Fitting a nanobody to a bacterial pre-16S rRNA nuclease

Greasy side chains gain from being buried, while charged and polar groups pay for losing their water unless they find a partner. The site on this putative bacterial pre-16S rRNA nuclease posed both problems at once. Its helices set alanine, valine and leucine among arginines and glutamines, and a neighbouring loop and strand mixed a phenylalanine and a proline with threonines and exposed backbone.

Target sequence: MRVLGIDYGERRIGVAISDPTGTFATPLPTLTRRRGKRPPMGALQALARDHGAIALIVGLPLAADGTETEWCAEVRRFGDRLGGSLELDVYYVDERMTSARAERVVRSLALPRRKREQKERVDAAAAALILQRWLDAGERRLR

Starting nanobody: EVQLVESGGGVVQPGGSLRLSCVASRISLDNSLMAWYRQTPGNQRDWLATIFLDFFPFYADSVKGRFTVSRDNAKNTVYLQMNSLRPEDTALYYCRDVFSDYWGQGTLVTVSS

Predicted structure:
């Protein structure tokens, strides 16, 4: 049973997939979204289908005090729409306890333009870590 | 082909320390996502720590504060410093290059009085 992890950003969408036993997270290639365009739903649907995902794990970037921001509402709309189209359950996970999100933002701001490859790897690493922490917190919580 | 070789395992008493090494070949650690896992008999492997770039370590709650992951790019090596070891830390320890999904063969750590 595989699950797909998603770190939904404004321009880049990090994606990771679990192994069949639900133990390890592996990053997949980062997807990009052009400004003013809809999310790449077709590419995400293809990834979920090609890997046989049975659920979606979506990072939810809560504010420090635990409240949902306007961006969290966008993340929820995205995740609900993707899950509905795939007929998959969606689990939203709190990203506040993941230092990878905060450090990824700081590192992305400091990276020179010619290190775009490294920015994509940071996004992929973040998605893998979000999924890995979910798997570690409750192995096989799928249902 | 990537090769990962763990070493530094052994027998240690509770409260002791060990440093594990994972020597990598045919990859550049500058852009790698390296992780440590452990496995006890009859159980699935548990994630312990991940290091990305030179300065982004991440830890499972069960080892935070006791274990430290680091790397030395000149030696193409990732380390896991394990302190305040407990009998429940007894396991086979693996390193993994997450982007390539290569695993080492593991090094055994036994914590026993």
């Amino acid at each position: 049973m595989r699950v797909l992890g998603i770190d939904y950003g404004e321009r880049r969408i990090g994606v990771a997939i679990s192994d069949p036993t639900g133990t390890f997270a592996t990053p997949l290639p980062t997807l990009t979204r052009r400004r003013g365009k809809r999310p790449p739903m077709g590419a995400l649907q293809a990834l979920a289908r090609d890997h046989g995902a049975i659920a979606l794990i979506v990072g939810l970037p809560l504010a420090a005090d635990g409240t949902e921001t306007e961006w969290c509402a966008e993340v929820r709309r995205f995740g609900d729409r993707l899950g509905g189209s795939l007929e998959l359950d969606v689990y939203y996970v709190d990203e506040r306890m993941t230092s990878a999100r905060a450090e990824r933002v700081v590192r992305s701001l400091a990276l020179p333009r010619r290190k775009r490859e490294q920015k994509e790897r940071v996004d992929a690493a973040a998605a893998a870590l979000i999924l890995q922490r979910w798997l570690d917190a409750g192995e096989r919580r799928l249902r | 082909e990537v090769q990962l070789v763990e070493s530094g395992g052994g027998v240690v008493q509770p409260g002791g320390s060990l440093r594990l090494s994972c020597v990598a070949s045919r990859i550049s650690l500058d852009n790698s996502l390296m992780a440590w896992y452990r496995q006890t008999p009859g159980n699935q492997r548990d994630w312990l720590a991940t290091i990305f770039l030179d300065f982004f370590p991440f830890y499972a709650d069960s080892v935070k504060g006791r274990f430290t992951v680091s790397r030395d790019n000149a030696k193409n090596t990732v380390y896991l410093q394990m302190n305040s070891l407990r009998p429940e830390d007894t396991a086979l320890y693996y390193c993994r290059d997450v982007f390539s999904d290569y695993w080492g063969q593991g090094t055994l750590v036994t914590v026993s009085s």

The structures were computer models, and every effect on binding was a prediction from evaluating them, not a measurement. Residues were numbered sequentially along each chain, without an antibody numbering scheme. The nanobody met the target with its three variable loops, CDR1 to CDR3, and part of its framework. A script made each set of mutations in the working design, meaning the best nanobody so far, and outcomes were judged against it.

The mutation p.Asp30His gave a large predicted loss. In CDR1, Asp30 had only grazed the target's Gln118, and with histidine the nanobody could not be placed reliably. So faint a contact did not explain the result.

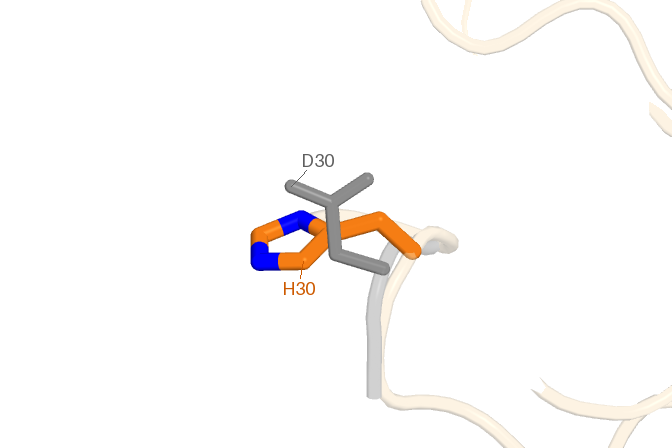
p.Asp30His overlaid on the earlier pose, with no target residue near enough to draw; close-ups show old side chains in gray, new ones in orange and target residues in blue. The close-ups each come from a single predicted structure, whose polar contacts are dashed; only those that persist from model to model count as bonds in the text.

With p.Arg96His, the predicted loss was large. Arg96, in CDR3, had hydrogen-bonded to the target's Thr26 and the backbone of its Ala25. The variant had no dependable pose, perhaps because histidine, shorter and usually neutral, could not reach those partners.

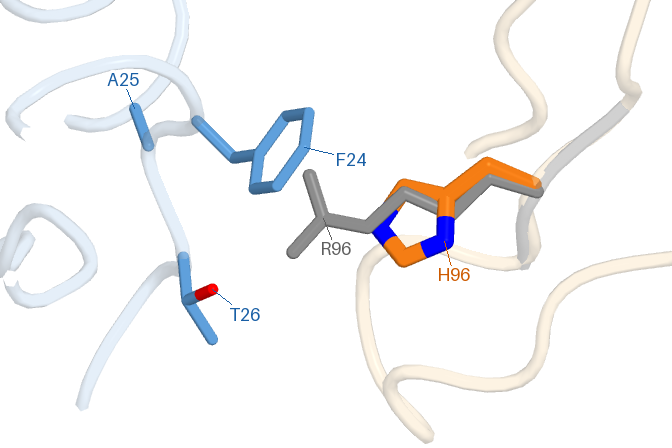
p.Arg96His on the earlier pose, with target Phe24, Ala25 and Thr26.

Next, p.Leu33Met brought a predicted gain and entered the working design. Both side chains at this CDR1 position rested on the target's helical Ala125, so the partner was unchanged. Unbranched, flexible methionine may have fitted more closely over the small methyl group.

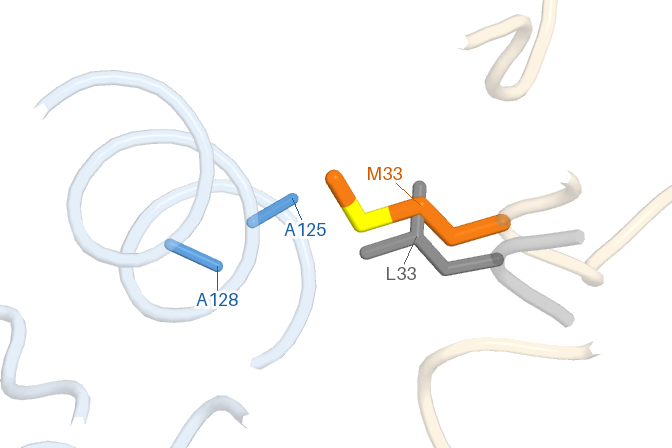
p.Leu33Met beside target Ala125 and Ala128.

For p.Phe58Thr, a large loss was predicted. The CDR2 phenylalanine had lain against the target's Ser99, Glu103 and Leu129, and threonine left the binding geometry uncertain. A short side chain bearing a hydroxyl may have been a poor cover for the leucine.

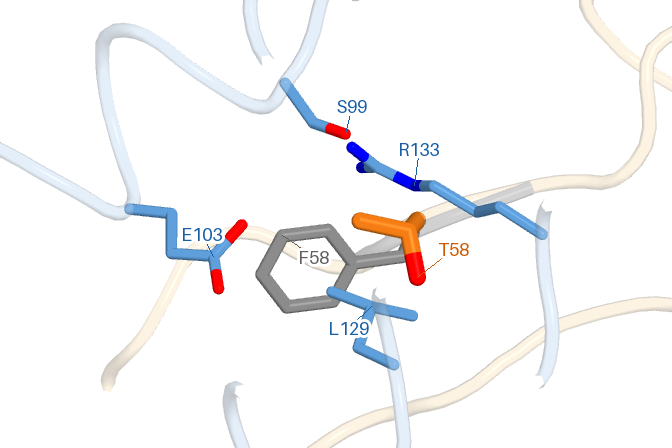
p.Phe58Thr on the earlier pose, with target Ser99, Glu103, Leu129 and Arg133.

The design carrying p.Phe52Pro showed a large predicted loss. Phe52, also in CDR2, had covered the target's Arg121, Val122 and Ala125, and no credible complex emerged without it. Proline probably removed nonpolar cover from this helix, and may also have distorted the nanobody's backbone.

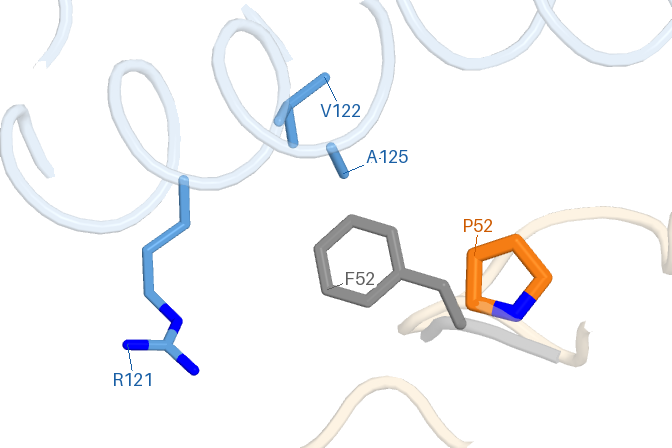
p.Phe52Pro on the earlier pose, with target Arg121, Val122 and Ala125.

Together, p.Leu53Phe and p.Arg96Leu produced a large predicted loss and no reliable pose. Leu53 in CDR2 had merely brushed the target's Arg114 and Val122, whereas Arg96 had leaned on its Phe24 while bonding to Ala25 and Thr26. Leucine's side chain cannot form hydrogen bonds, making position 96 the likelier cause, though the pair was not separated.

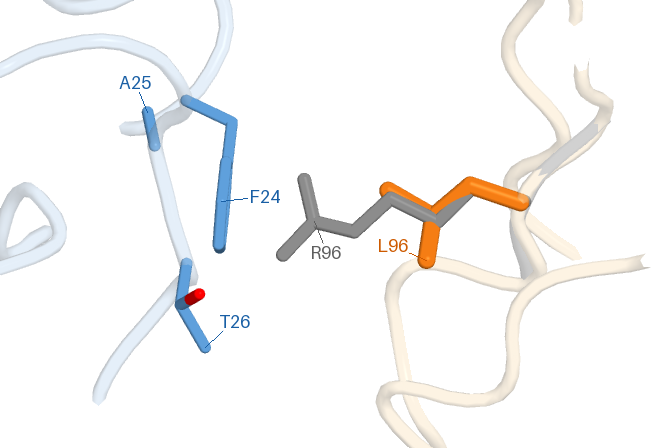
p.Arg96Leu on the earlier pose, with target Phe24, Ala25 and Thr26.

A large predicted loss followed p.Arg96Tyr, for which the pose remained unresolved. Tyrosine offered a ring for the target's Phe24 and a hydroxyl for bonding, but apparently could not reproduce arginine's hold on Ala25 and Thr26.

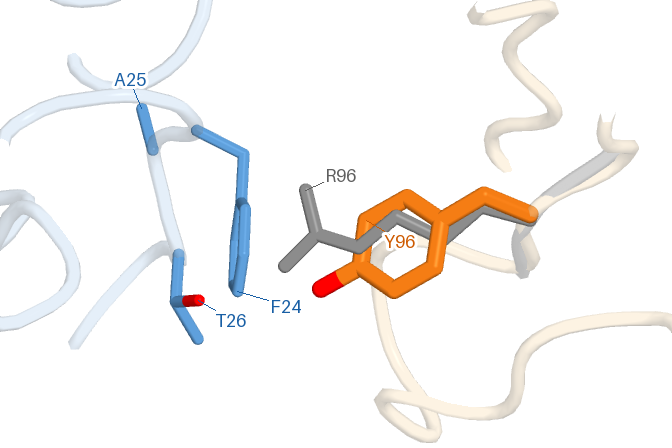
p.Arg96Tyr on the earlier pose, with target Phe24, Ala25 and Thr26.

The mutation p.Phe58Tyr left predicted binding about the same and was not kept. Tyrosine still met the target's Ser99 and Leu129, but no longer Glu103, and the nanobody's framework Trp47 lost contact with target Arg133. Unlike threonine, tyrosine carries its hydroxyl beyond a broad nonpolar surface, which plausibly kept the leucine covered.

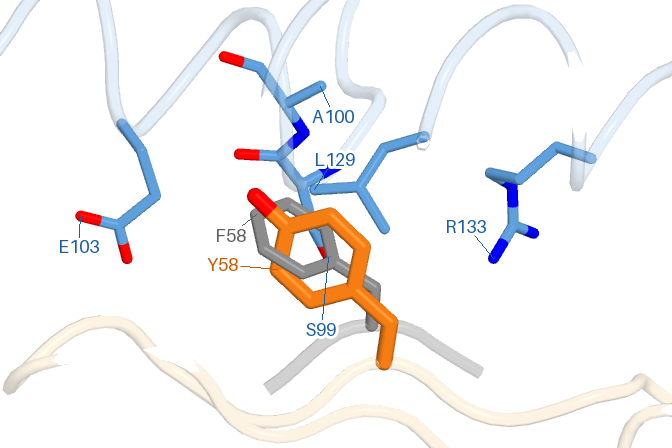
p.Phe58Tyr among target Ser99, Ala100, Glu103, Leu129 and Arg133.

Combining p.Asp54Asn with p.Phe58Ile led to a large predicted loss, with no trustworthy placement. Asp54 in CDR2 had formed a salt bridge with the target's Arg114, which neutral asparagine could not preserve. Isoleucine also replaced the ring lying on target Ser99, Glu103 and Leu129, so either mutation could have been responsible.

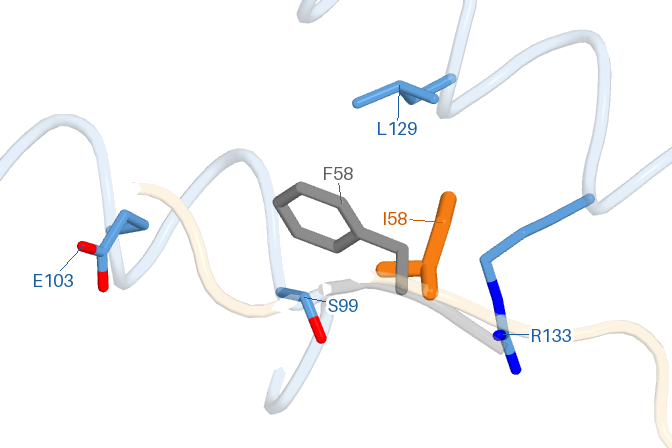
p.Phe58Ile with target Ser99, Glu103, Leu129 and Arg133.

With p.Asp101Asn came a predicted gain, and this became the working design. Before and after, the CDR3 residue only skimmed the target's Phe24 and Thr26, while the nanobody's Trp47 lost its contact with target Arg133. The contacts did not explain the gain, although a neutral amide may cost less than a carboxylate to shield from water.

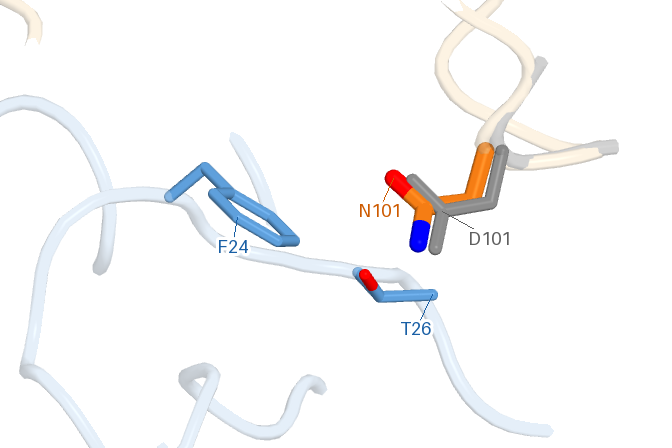
p.Asp101Asn near target Phe24 and Thr26.

The pair p.Phe99Asp and p.Asn101Glu resulted in a large predicted loss, and the complex could not be modelled with confidence. Phe99 in CDR3 had spanned the target's Pro27, Arg121, Ala124 and Ala125, a largely nonpolar seat that would suit aspartate poorly. Glutamate also restored a negative charge at the edge of target Phe24 and Thr26. Their separate effects were unknown.

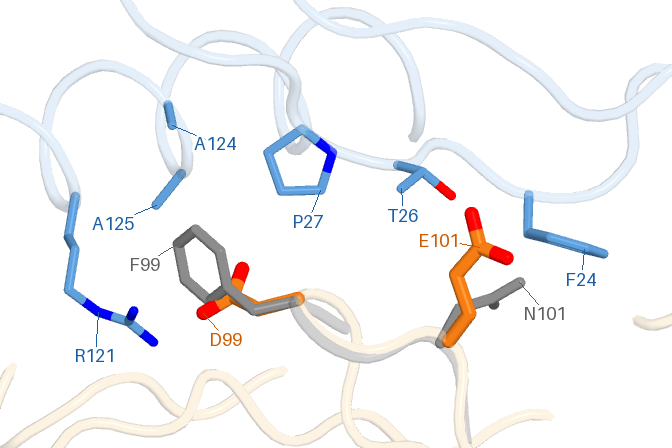
p.Phe99Asp and p.Asn101Glu on the earlier pose, with target Phe24, Thr26, Pro27, Arg121, Ala124 and Ala125.

For p.Phe55Gly with p.Phe58Val, the prediction was a large loss, without a settled pose. In CDR2, Phe55 had been resting on the target's Val105 and Val122, and Phe58 on its Leu129. Glycine removed a whole side chain and may have loosened the loop, while valine reduced the nonpolar surface at 58. This design alone could not distinguish those effects.

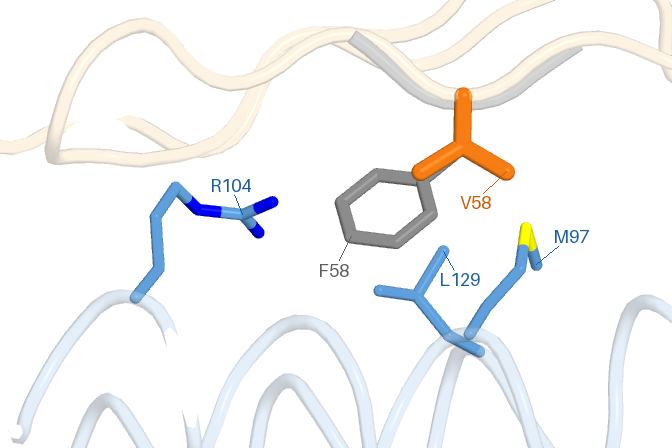
p.Phe58Val on the earlier pose, with target Met97, Arg104 and Leu129.

Pairing p.Asp54Phe with p.Arg96Leu gave a large predicted loss and an uncertain pose. Asp54 had no stable target partner in the current working design, but Arg96 still held the target's Phe24, Ala25 and Thr26. Losing its hydrogen bonds would have been a sufficient explanation, though a cost at 54 could not be excluded.

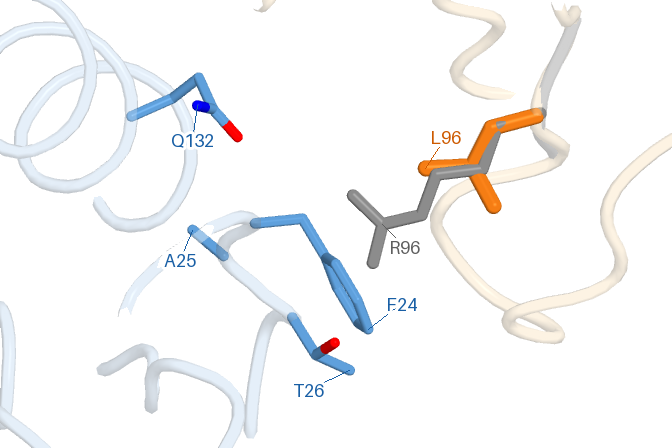
p.Arg96Leu on the earlier pose, with target Phe24, Ala25, Thr26 and Gln132.

The mutation p.Arg96Lys incurred a large predicted loss, with no dependable binding geometry. Lysine kept the positive charge, so charge alone appeared insufficient. Arginine's flat guanidinium group spreads out its hydrogen-bond donors, and probably let it engage the target's Ala25 and Thr26 while lying against Phe24, in a way that none of the tested replacements matched.

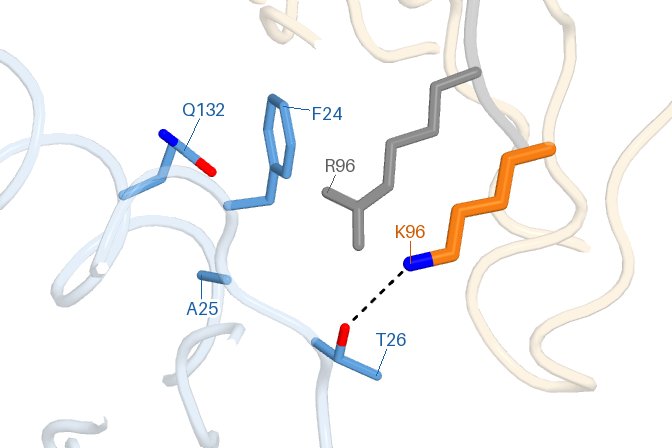
p.Arg96Lys with target Phe24, Ala25, Thr26 and Gln132.

Predicted binding was essentially unchanged by p.Phe55Tyr, and the working design stayed as it was. Phenylalanine had covered the target's Val105 and Val122, whereas tyrosine only grazed its Arg104 and Ser108. The nanobody's Trp47 regained target Arg133. Those particular valine contacts therefore seemed replaceable, at least with a ring still present.

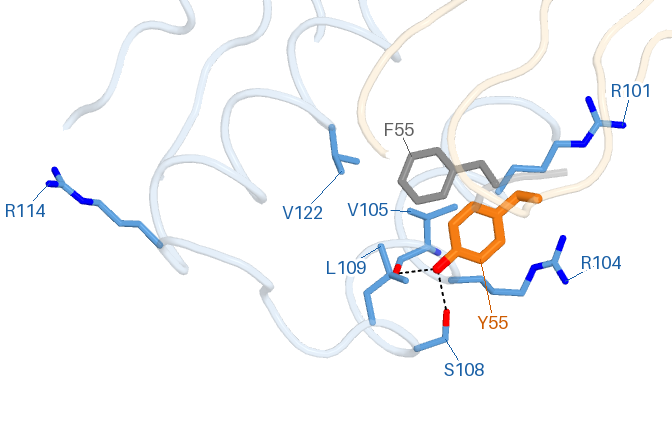
p.Phe55Tyr with surrounding target residues, including Arg104, Val105, Ser108 and Val122.

In the design with p.Phe52Asp, the predicted loss was large and no convincing pose was found. Aspartate might have paired with the target's Arg121, but the ring had also covered Val122 and Ala125. Taken with the proline result, this suggested that broad nonpolar cover mattered more here than an opposite charge.

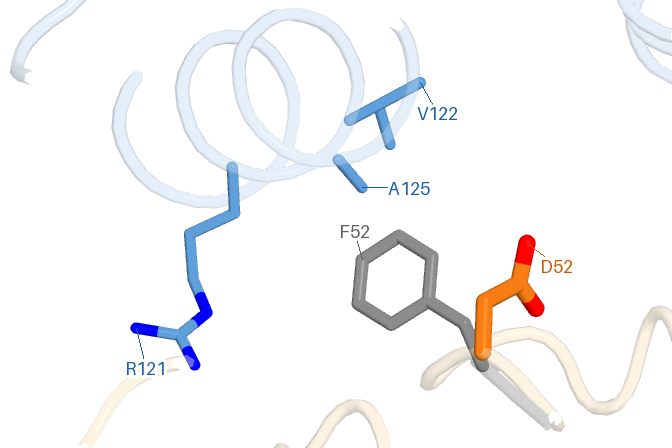
p.Phe52Asp on the earlier pose, with target Arg121, Val122 and Ala125.

Introducing p.Leu53Ile and p.Phe99Trp caused a large predicted loss and left the pose in doubt. Leu53 had only light contact with the target's Arg114 and Val122, while Phe99 sat against its Pro27, Arg121, Ala124 and Ala125. Tryptophan may have been too bulky for that seat, but isoleucine's branch near the backbone could also have disturbed CDR2.

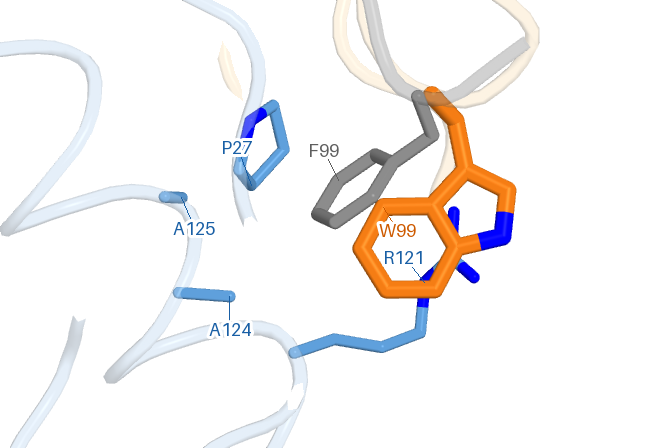
p.Phe99Trp on the earlier pose, with target Pro27, Arg121, Ala124 and Ala125.

The mutations p.Phe56Ile and p.Phe58Val yielded a predicted gain, and both were kept. Neither residue at 56 in CDR2 held a steady target contact. Val58 preserved the packing against the target's Leu129 and added Arg133, so a ring was not essential there. This cast suspicion on Gly55 in the earlier design containing Val58, although Ile56 might have been needed to accommodate the valine. Neither mutation could be credited alone.

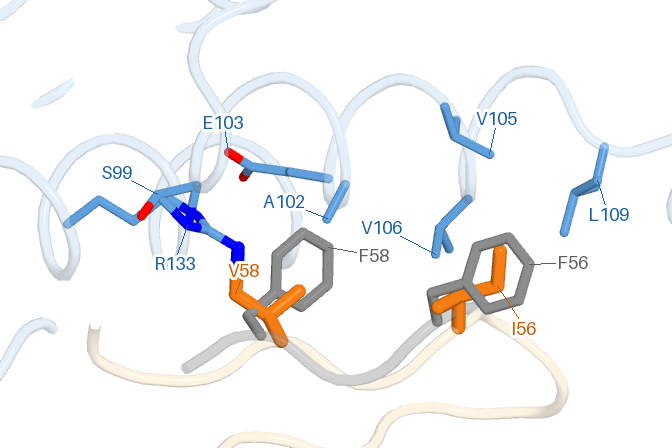
p.Phe58Val and p.Phe56Ile with nearby target residues, including Ser99, Glu103, Val106 and Arg133.

That design was the best overall. It carried p.Leu33Met, p.Phe56Ile, p.Phe58Val and p.Asp101Asn, had a confidently modelled interface, and showed a large predicted gain over the start.

Final nanobody: EVQLVESGGGVVQPGGSLRLSCVASRISLDNSMMAWYRQTPGNQRDWLATIFLDFIPVYADSVKGRFTVSRDNAKNTVYLQMNSLRPEDTALYYCRDVFSNYWGQGTLVTVSS

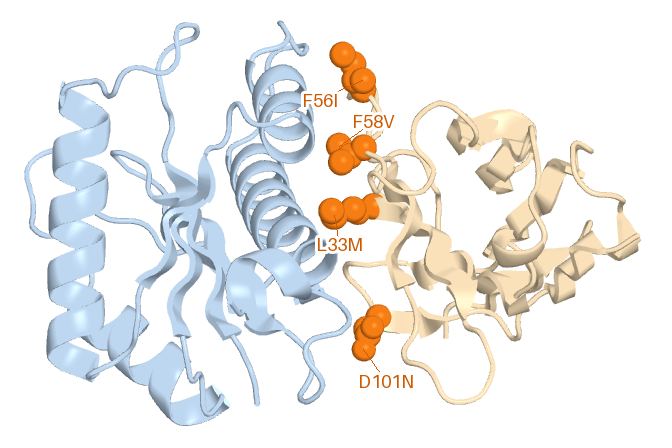
The final complex, with the target in pale blue, the nanobody in pale orange and side chains differing from the start as orange spheres.

The predictions favored a binder with arginine at 96, bonding to the target's Thr26 and Ala25 backbone, and phenylalanine at 52, covering its Val122 and Ala125. Binder Phe99 over target Pro27, Arg121, Ala124 and Ala125 also looked worth preserving, though it was changed only in pairs. Elsewhere they favored methionine at 33, against target Ala125 and Leu129, and neutral asparagine at 101. Position 58 suited a nonpolar surface against target Leu129, either a ring or valine accompanied by Ile56, and position 55 accepted either phenylalanine or tyrosine.

Other binder residues supported the final model without being tested. Tyr37 and Trp103 flanked target Phe24, Gln44 bonded to its Thr21 and Thr23, Trp47 lay on its Gln132 and Asp136, and Asn31 bonded to its Gln118 and Arg121. The salt bridge from binder Asp54 to target Arg114 was present in the final model but came and went along the way.

The predictions argued against replacing Arg96, even with lysine, and against proline or aspartate at 52, threonine at 58 and histidine at 30. With less certainty, they also disfavored glycine at 55 and either a charge or a larger ring at 99.